# Mutating a minibinder against hypoxic response protein 1

The target was hypoxic response protein 1 from Eubacteriales.

Target sequence: MAYVSEVMNTRVVSVPSHEQVTKAAQLMSEHNIGSIPVVDNGQIKGMLTDRDIVLRCVAEGKDPTHVKVGDIMTTGTVYITPHQSVDDAVRMMSYEQIRRLPVVEDGKLAGIISLADLARMRDHTEVAQAICEISKP

Starting minibinder: MSSRERSEEDWIRRLSILALRLLIKVAEKEIEELRELIERLERSGSDEKYIEIFKEQLEDDEKWLKRFRKVLEELEKQ

Predicted starting complex, target first:
């Protein structure tokens, strides 16, 4: 059984709540991600998703340079701790219909875990391929 | 409506179109990568529970991409 801390990405792209929506969209594109943690002073405040931007800014005709990330982000999202299992992370991402799950300890963002990263660990990626072959049922 | 107001509305629309095009590119790439990963997992005999989770995510992603494209079409008509 693998722990979240063993597989999470600790280099996390994030935005502060006062940031412009246009900057967040640029970061999403630059890093090929559809969601970004919103973090103020190390404390996680929520998640901003591409769906939030479309529904709460673009579709409403608002100016994306004037709208702040904190005004449209999703609050009350689920978080996972570094000490929980990878299976728990997969179940949470499925139930909540999210691709990227913030890893939080003591209110601080410790990392992020994604379905894509987990799939690469269990398929034929360069690093995970040898592990996958050893672990085949 | 004044010429400044029309220019501001046009600029906002253009920025919204640019942002939406960026998000559509991300969504398209994520869908392509997820399809590829599902196919690899199926061929490798990976845990069927994980494959089902990824297929559900793919279906949801495709639904949202269709919504993004619809919003883009409406903005481009203006």

All structures and binding effects described here were inferred by computation, not measured.

## V26N

Val26, in the binder's first helix, rested against target Ser29, Asn32 and Ile33. The V26N mutant was predicted to bind much more weakly than the starting design, which remained the baseline. No reliable pose emerged, but partly burying a polar amide without good hydrogen-bond partners may have been costly.

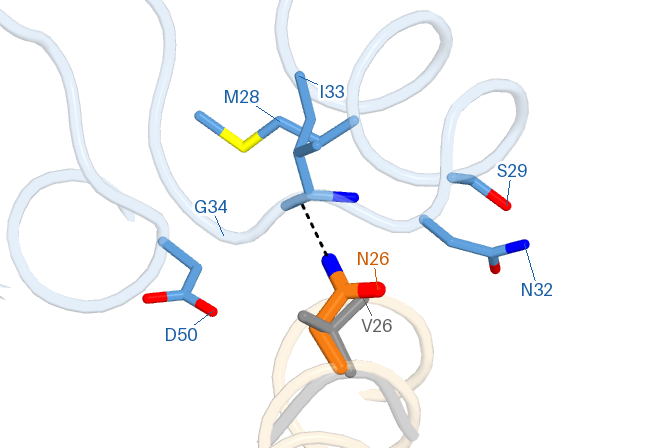
V26N near target Ser29, Asn32 and Ile33, with the old side chain gray, the new one orange and target residues blue. In every panel, a dashed line is a polar contact in that particular model; the text follows the consensus of the predictions, so the two can differ.

## S44A

Binder Ser44, late in the first helix, had no steady contact with the target. S44A left predicted binding about the same and was not kept. Alanine made no lasting contact either, which probably explained the tolerance.

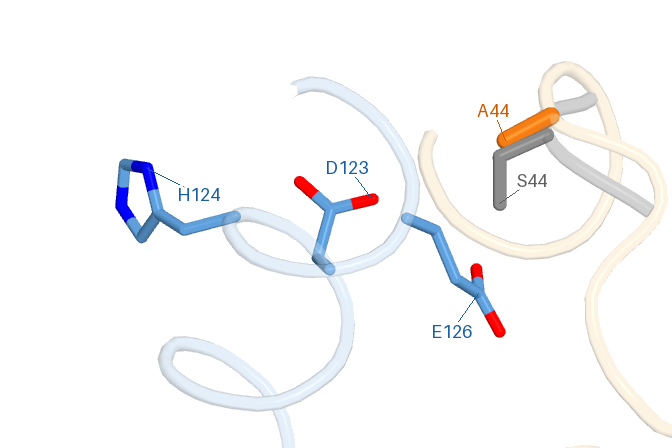
S44A with target Asp123, His124 and Glu126.

## L75H

Leu75, in the binder's second helix, only grazed target Val58. With L75H, the design was predicted to bind much more weakly, and its placement became uncertain. So marginal a contact did not explain the loss; histidine may have disturbed the binder's own packing.

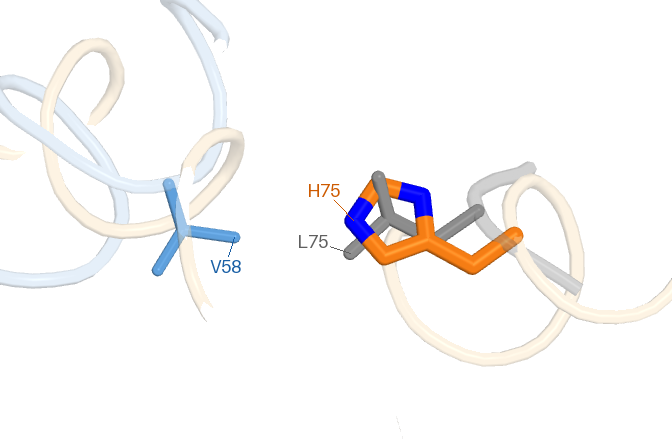
L75H laid onto the baseline pose, beside target Val58.

## L41V/D60K

Binder Leu41 had no steady target partner, while Asp60 formed a salt bridge with target Arg51. The double mutant was predicted to bind more weakly and gave no dependable pose. Lysine facing arginine suggested charge repulsion, although the two mutations' effects could not be separated.

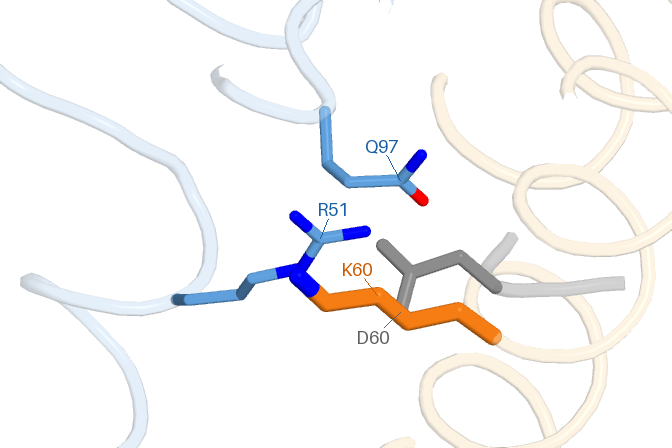
D60K with target Arg51 and Gln97.

## L23Y

Binder Leu23 nestled among target Ala25, Met28, Asp50 and Ile53. Tyrosine here gave a mutant predicted to bind much more weakly. Its contacts could not be established, but a large ring with a polar tip probably fitted poorly in a space that suited leucine.

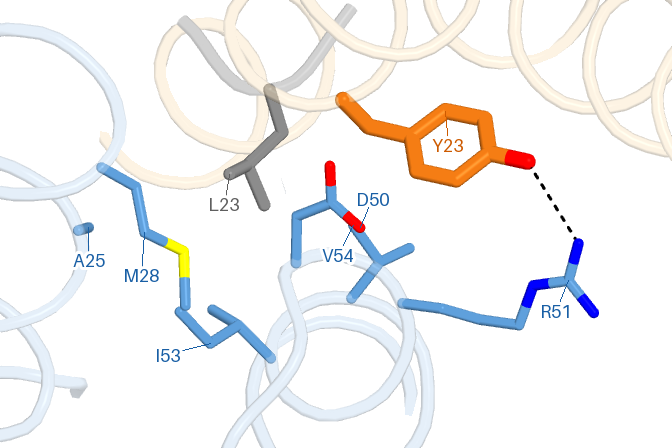
L23Y among target Ala25, Met28, Asp50 and Ile53.

## F54Y

Binder Phe54 lay against target Leu115 and Ala119, and F54Y added a hydroxyl to its ring. This mutant was predicted to bind much more weakly and could not be placed reliably. The hydroxyl may have been hard to accommodate on this nonpolar patch with the neighboring binder residues unchanged.

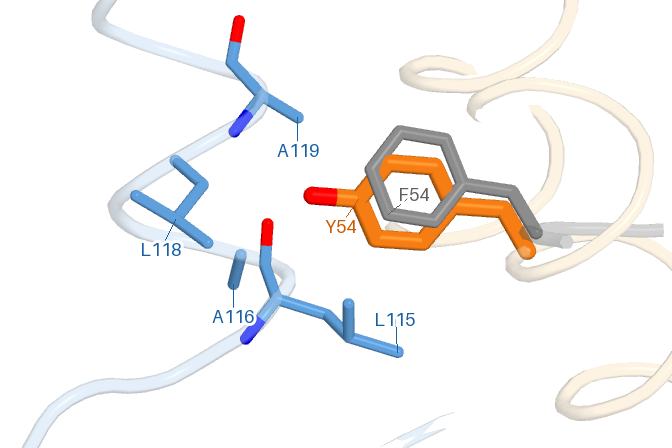
F54Y laid onto the baseline pose, near target Leu115, Ala116 and Ala119.

## S44A/Y50F

Binder Ser44 lacked a steady partner, whereas Tyr50 hydrogen-bonded to target Asp87 and touched Val90. The double mutant was predicted to bind much more tightly and became the baseline.

Ala44 still made no steady contact, but Phe50 now sat among different target residues: Ala119, His124, Val127, Ala128 and Ile131. Binder Leu37, Asp47 and Ile53 gained contacts with target Arg120, Cys132 and Ile131, respectively, while binder Glu30 lost its salt bridge to target Arg99. Since S44A alone had changed little, Y50F was the likely cause. Removing the hydroxyl probably let the ring settle into a largely hydrophobic site.

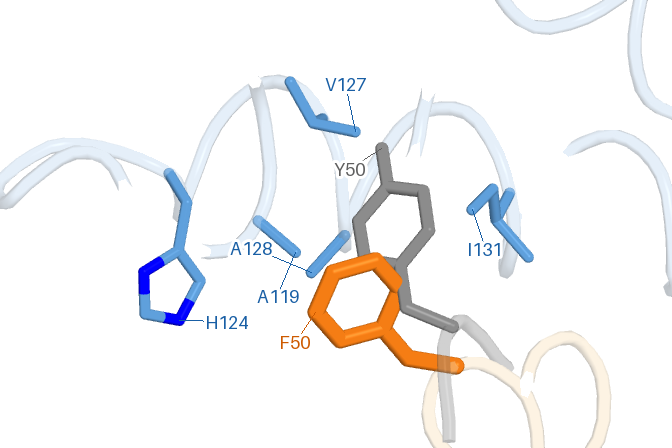
Y50F near target Ala119, His124, Val127, Ala128 and Ile131, with the earlier binder laid onto the mutant's pose.

## F68H

Phe68, in the binder's second helix, covered target Asp50, Arg51 and Val54. The histidine mutant was predicted to bind much more weakly than the new baseline. No trustworthy pose was found; a smaller, more polar ring probably could not replace phenylalanine's packing.

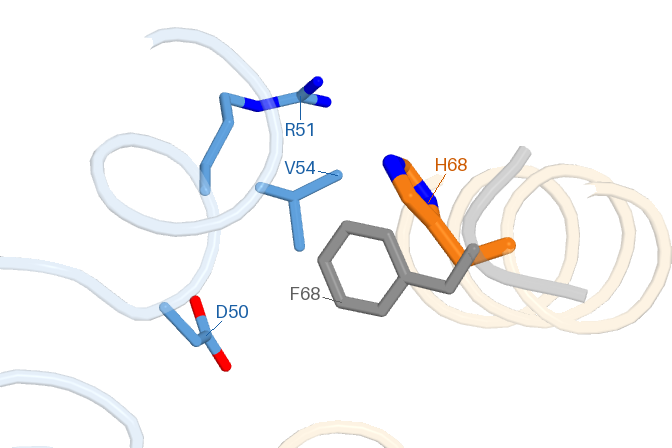
F68H with target Asp50, Arg51 and Val54.

## V26A

V26A shortened the binder side chain that touched target Ser29, Asn32 and Ile33. The mutant was predicted to bind more tightly, and the mutation was carried forward.

Ala26 touched only target Asn32, but binder Leu15 reached target Thr65 and binder Leu22 reached target Ala25. Binder Glu30 also no longer lay near the like charge of target Asp50. Unlike asparagine, alanine is nonpolar and favors helices, and its small size may have let the helix seat better.

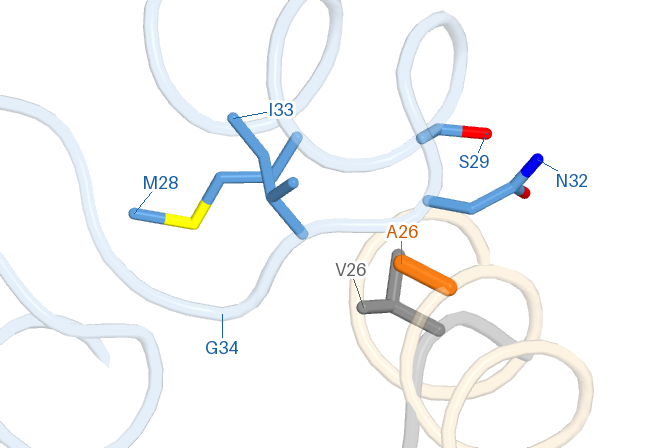
V26A with target Ser29, Asn32 and Ile33.

## F68Y

F68Y put a hydroxyl on the binder ring lying against target Asp50, Arg51 and Val54. The resulting design was predicted to bind much more weakly.

Tyr68 hydrogen-bonded to target Asp50 and the backbone of Arg51, and binder Glu30 regained its bridge to target Arg99. However, binder Phe50 lost contact with target Ala119, His124 and Val127. Accommodating the hydroxyl may have shifted the binder, so that new polar bonds came at the expense of distant packing.

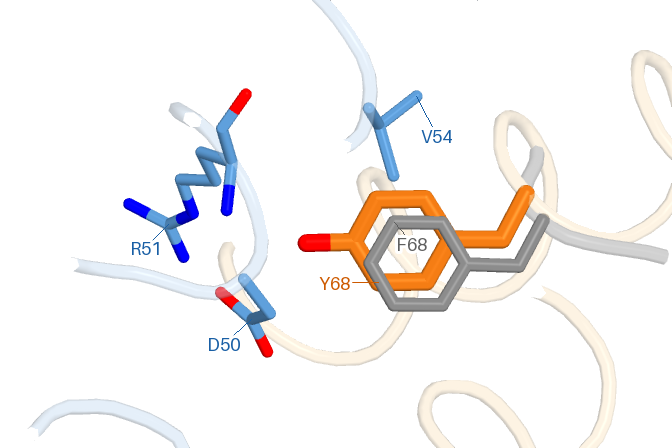
F68Y with target Asp50, Arg51 and Val54.

## W11R

Trp11, early in the binder's first helix, made no persistent target contact. With arginine in its place, the design was predicted to bind more tightly and became the baseline. Arg11 formed a salt bridge with target Asp63, an attraction that apparently outweighed binder Glu8 coming close to the same negative charge.

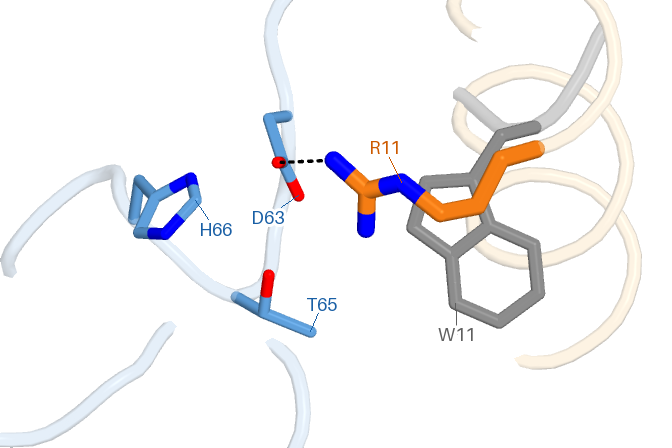
W11R with target Asp63, Thr65 and His66.

## S16K/E30Q

Binder Ser16 touched target Val58, while binder Glu30 leaned on target Ile33 and hydrogen-bonded to the backbone of Gly34. This mutant was predicted to bind more weakly. Lys16 added contacts with target Gly61 and Pro64, and Gln30 kept glutamate's contacts while adding target Asn32. These gains did not explain the loss, and neither mutation could be singled out.

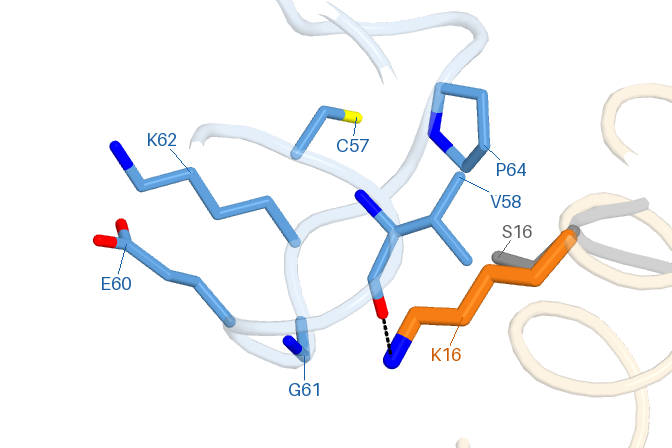
S16K with target Cys57, Val58, Glu60, Gly61 and Pro64.

## L75V

L75V shortened the binder leucine that brushed target Val58. Predicted binding was essentially unchanged, and the baseline stood. Val75 still just reached Val58, while binder Leu20 gained contacts with target Val54 and Val58, and binder Val71 with target Val54. Set beside L75H, this suggested that hydrophobic character mattered more here than exact size.

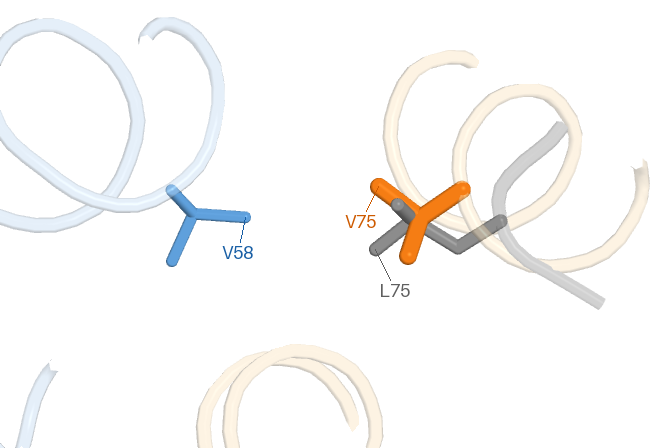
L75V beside target Val58.

## F54Y/Q57A

Binder Phe54 now contacted target Leu115, Ala116 and Ala119, and binder Gln57 met target Arg99 through packing and a backbone hydrogen bond. The double mutant was predicted to bind about as tightly as the baseline and was not adopted.

Tyr54 hydrogen-bonded to the backbones of target Leu115 and Ala119, and Ala57 still touched Arg99. Binder Ile53 reached target Leu115, but some packing against target Arg120, His124 and Cys132 disappeared. Q57A may have made room for tyrosine, though the baseline had also changed since F54Y was tried alone.

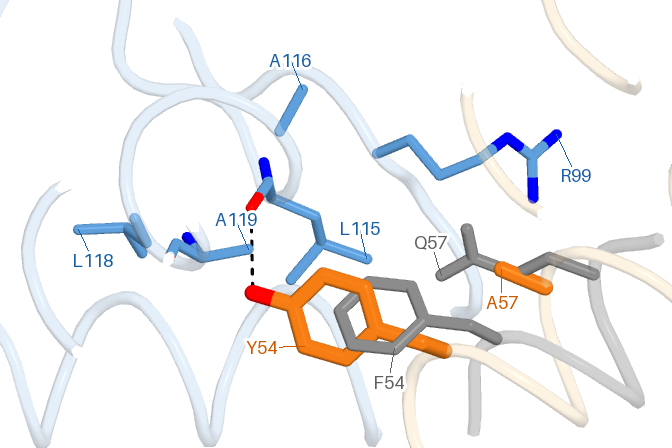
F54Y/Q57A with target Arg99, Leu115 and Ala119.

## D60E

In this baseline, binder Asp60 formed salt bridges with target Arg51 and Arg99. Lengthening it to glutamate made little difference to predicted binding, so aspartate stayed. Glu60 bridged only to Arg51, suggesting that a negative charge near that arginine was sufficient.

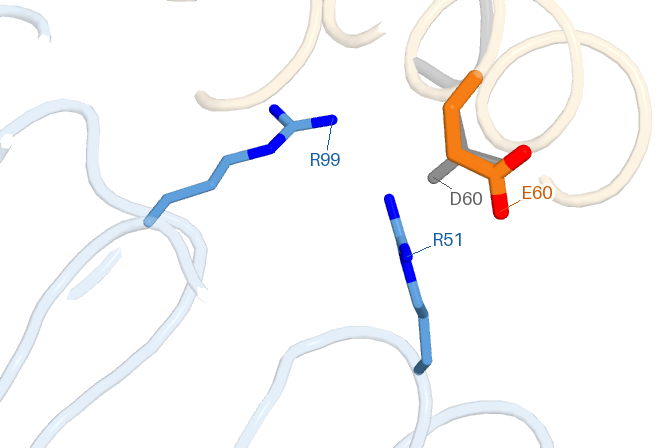
D60E with target Arg51 and Arg99.

## S16K/F54Y

Binder Ser16 adjoined target Val58, and binder Phe54 spanned target Leu115, Ala116 and Ala119. With both mutated, the design was predicted to bind much more weakly. Lys16 touched target Val58, Gly61 and Pro64, but Tyr54 retained only Leu115. The binder's first helix also lost packing against target Arg120 and His124, suggesting a loosened fit to which either mutation could have contributed.

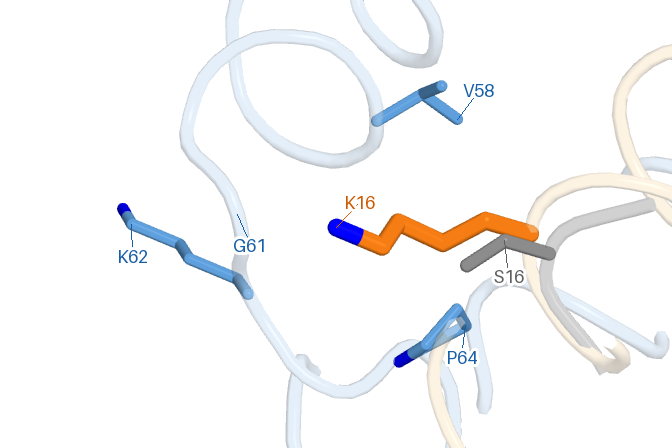
S16K with target Val58, Gly61, Lys62 and Pro64.

## S16K/S46A

Binder Ser16 contacted target Val58, while Ser46, in the loop between the binder's helices, skimmed target His124. The prediction was that this mutant bound much more weakly.

Lys16 again reached target Gly61 and Pro64, and Ala46 had no steady partner. Binder Arg40 lost target Arg120, and binder Leu41 and Phe50 lost target His124. Every mutant containing S16K fared worse, which cast suspicion on lysine, although it was never tested alone.

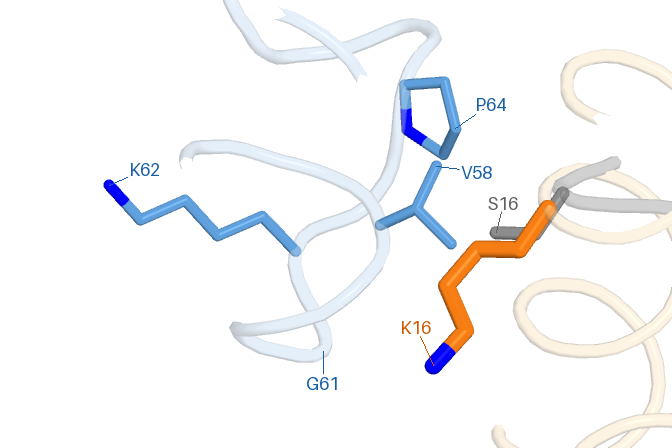
S16K beside target Val58, Gly61, Lys62 and Pro64.

## D60F

D60F replaced the binder aspartate bridging target Arg51 and Arg99 with an aromatic ring. The mutant was predicted to bind more weakly.

Phe60 lay against target Arg51 and Gln97. Binder Glu30 and Asp61 gained interactions with target Arg99, but some packing against target Ala119, Arg120 and His124 was lost. Together with D60E and L41V/D60K, this suggested that position 60 needed a negative charge.

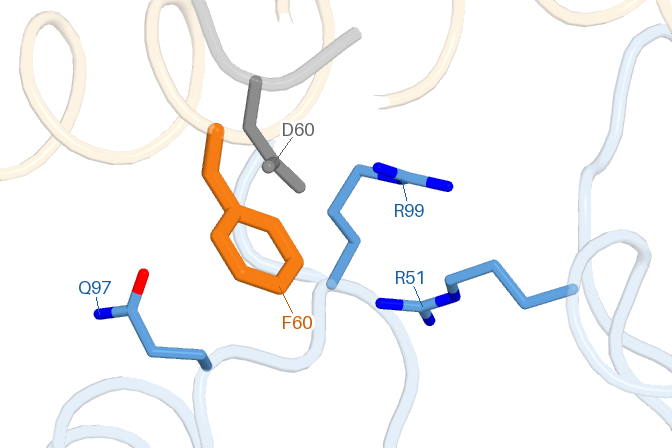
D60F with target Arg51, Gln97 and Arg99.

## The final design and the target's preferences

The best design carried W11R/V26A/S44A/Y50F and was predicted to bind much more tightly than the start, with a well-defined modelled interface.

Final sequence: MSSRERSEEDRIRRLSILALRLLIKAAEKEIEELRELIERLERAGSDEKFIEIFKEQLEDDEKWLKRFRKVLEELEKQ

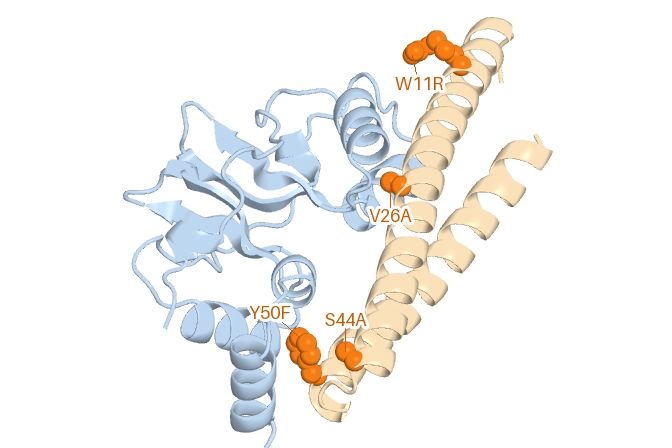
The final complex, with the target pale blue, the binder pale orange and side chains that differ from the start as orange spheres.

The predictions favored nonpolar anchors on both binder helices: Leu23 against target Met28 and Ile53, Phe50 near target Val127 and Ile131, Phe54 on target Leu115 and Ala119, and Phe68 over target Val54. They also favored a small alanine at binder position 26 and an aliphatic residue at 75. Charges were preferred where they complemented the target, with arginine at binder position 11 facing target Asp63, and aspartate or glutamate at 60 facing target Arg51.

The predictions disfavored binder tyrosine at 23, 50 or 68, asparagine at 26, histidine at 68 or 75, loss of the acid at 60, and probably lysine at 16. Tyrosine at 54 was tolerated only alongside Q57A. Extra hydrogen bonds or contacts did not ensure tighter predicted binding, especially when packing around target Ala119, Arg120 and His124 was lost.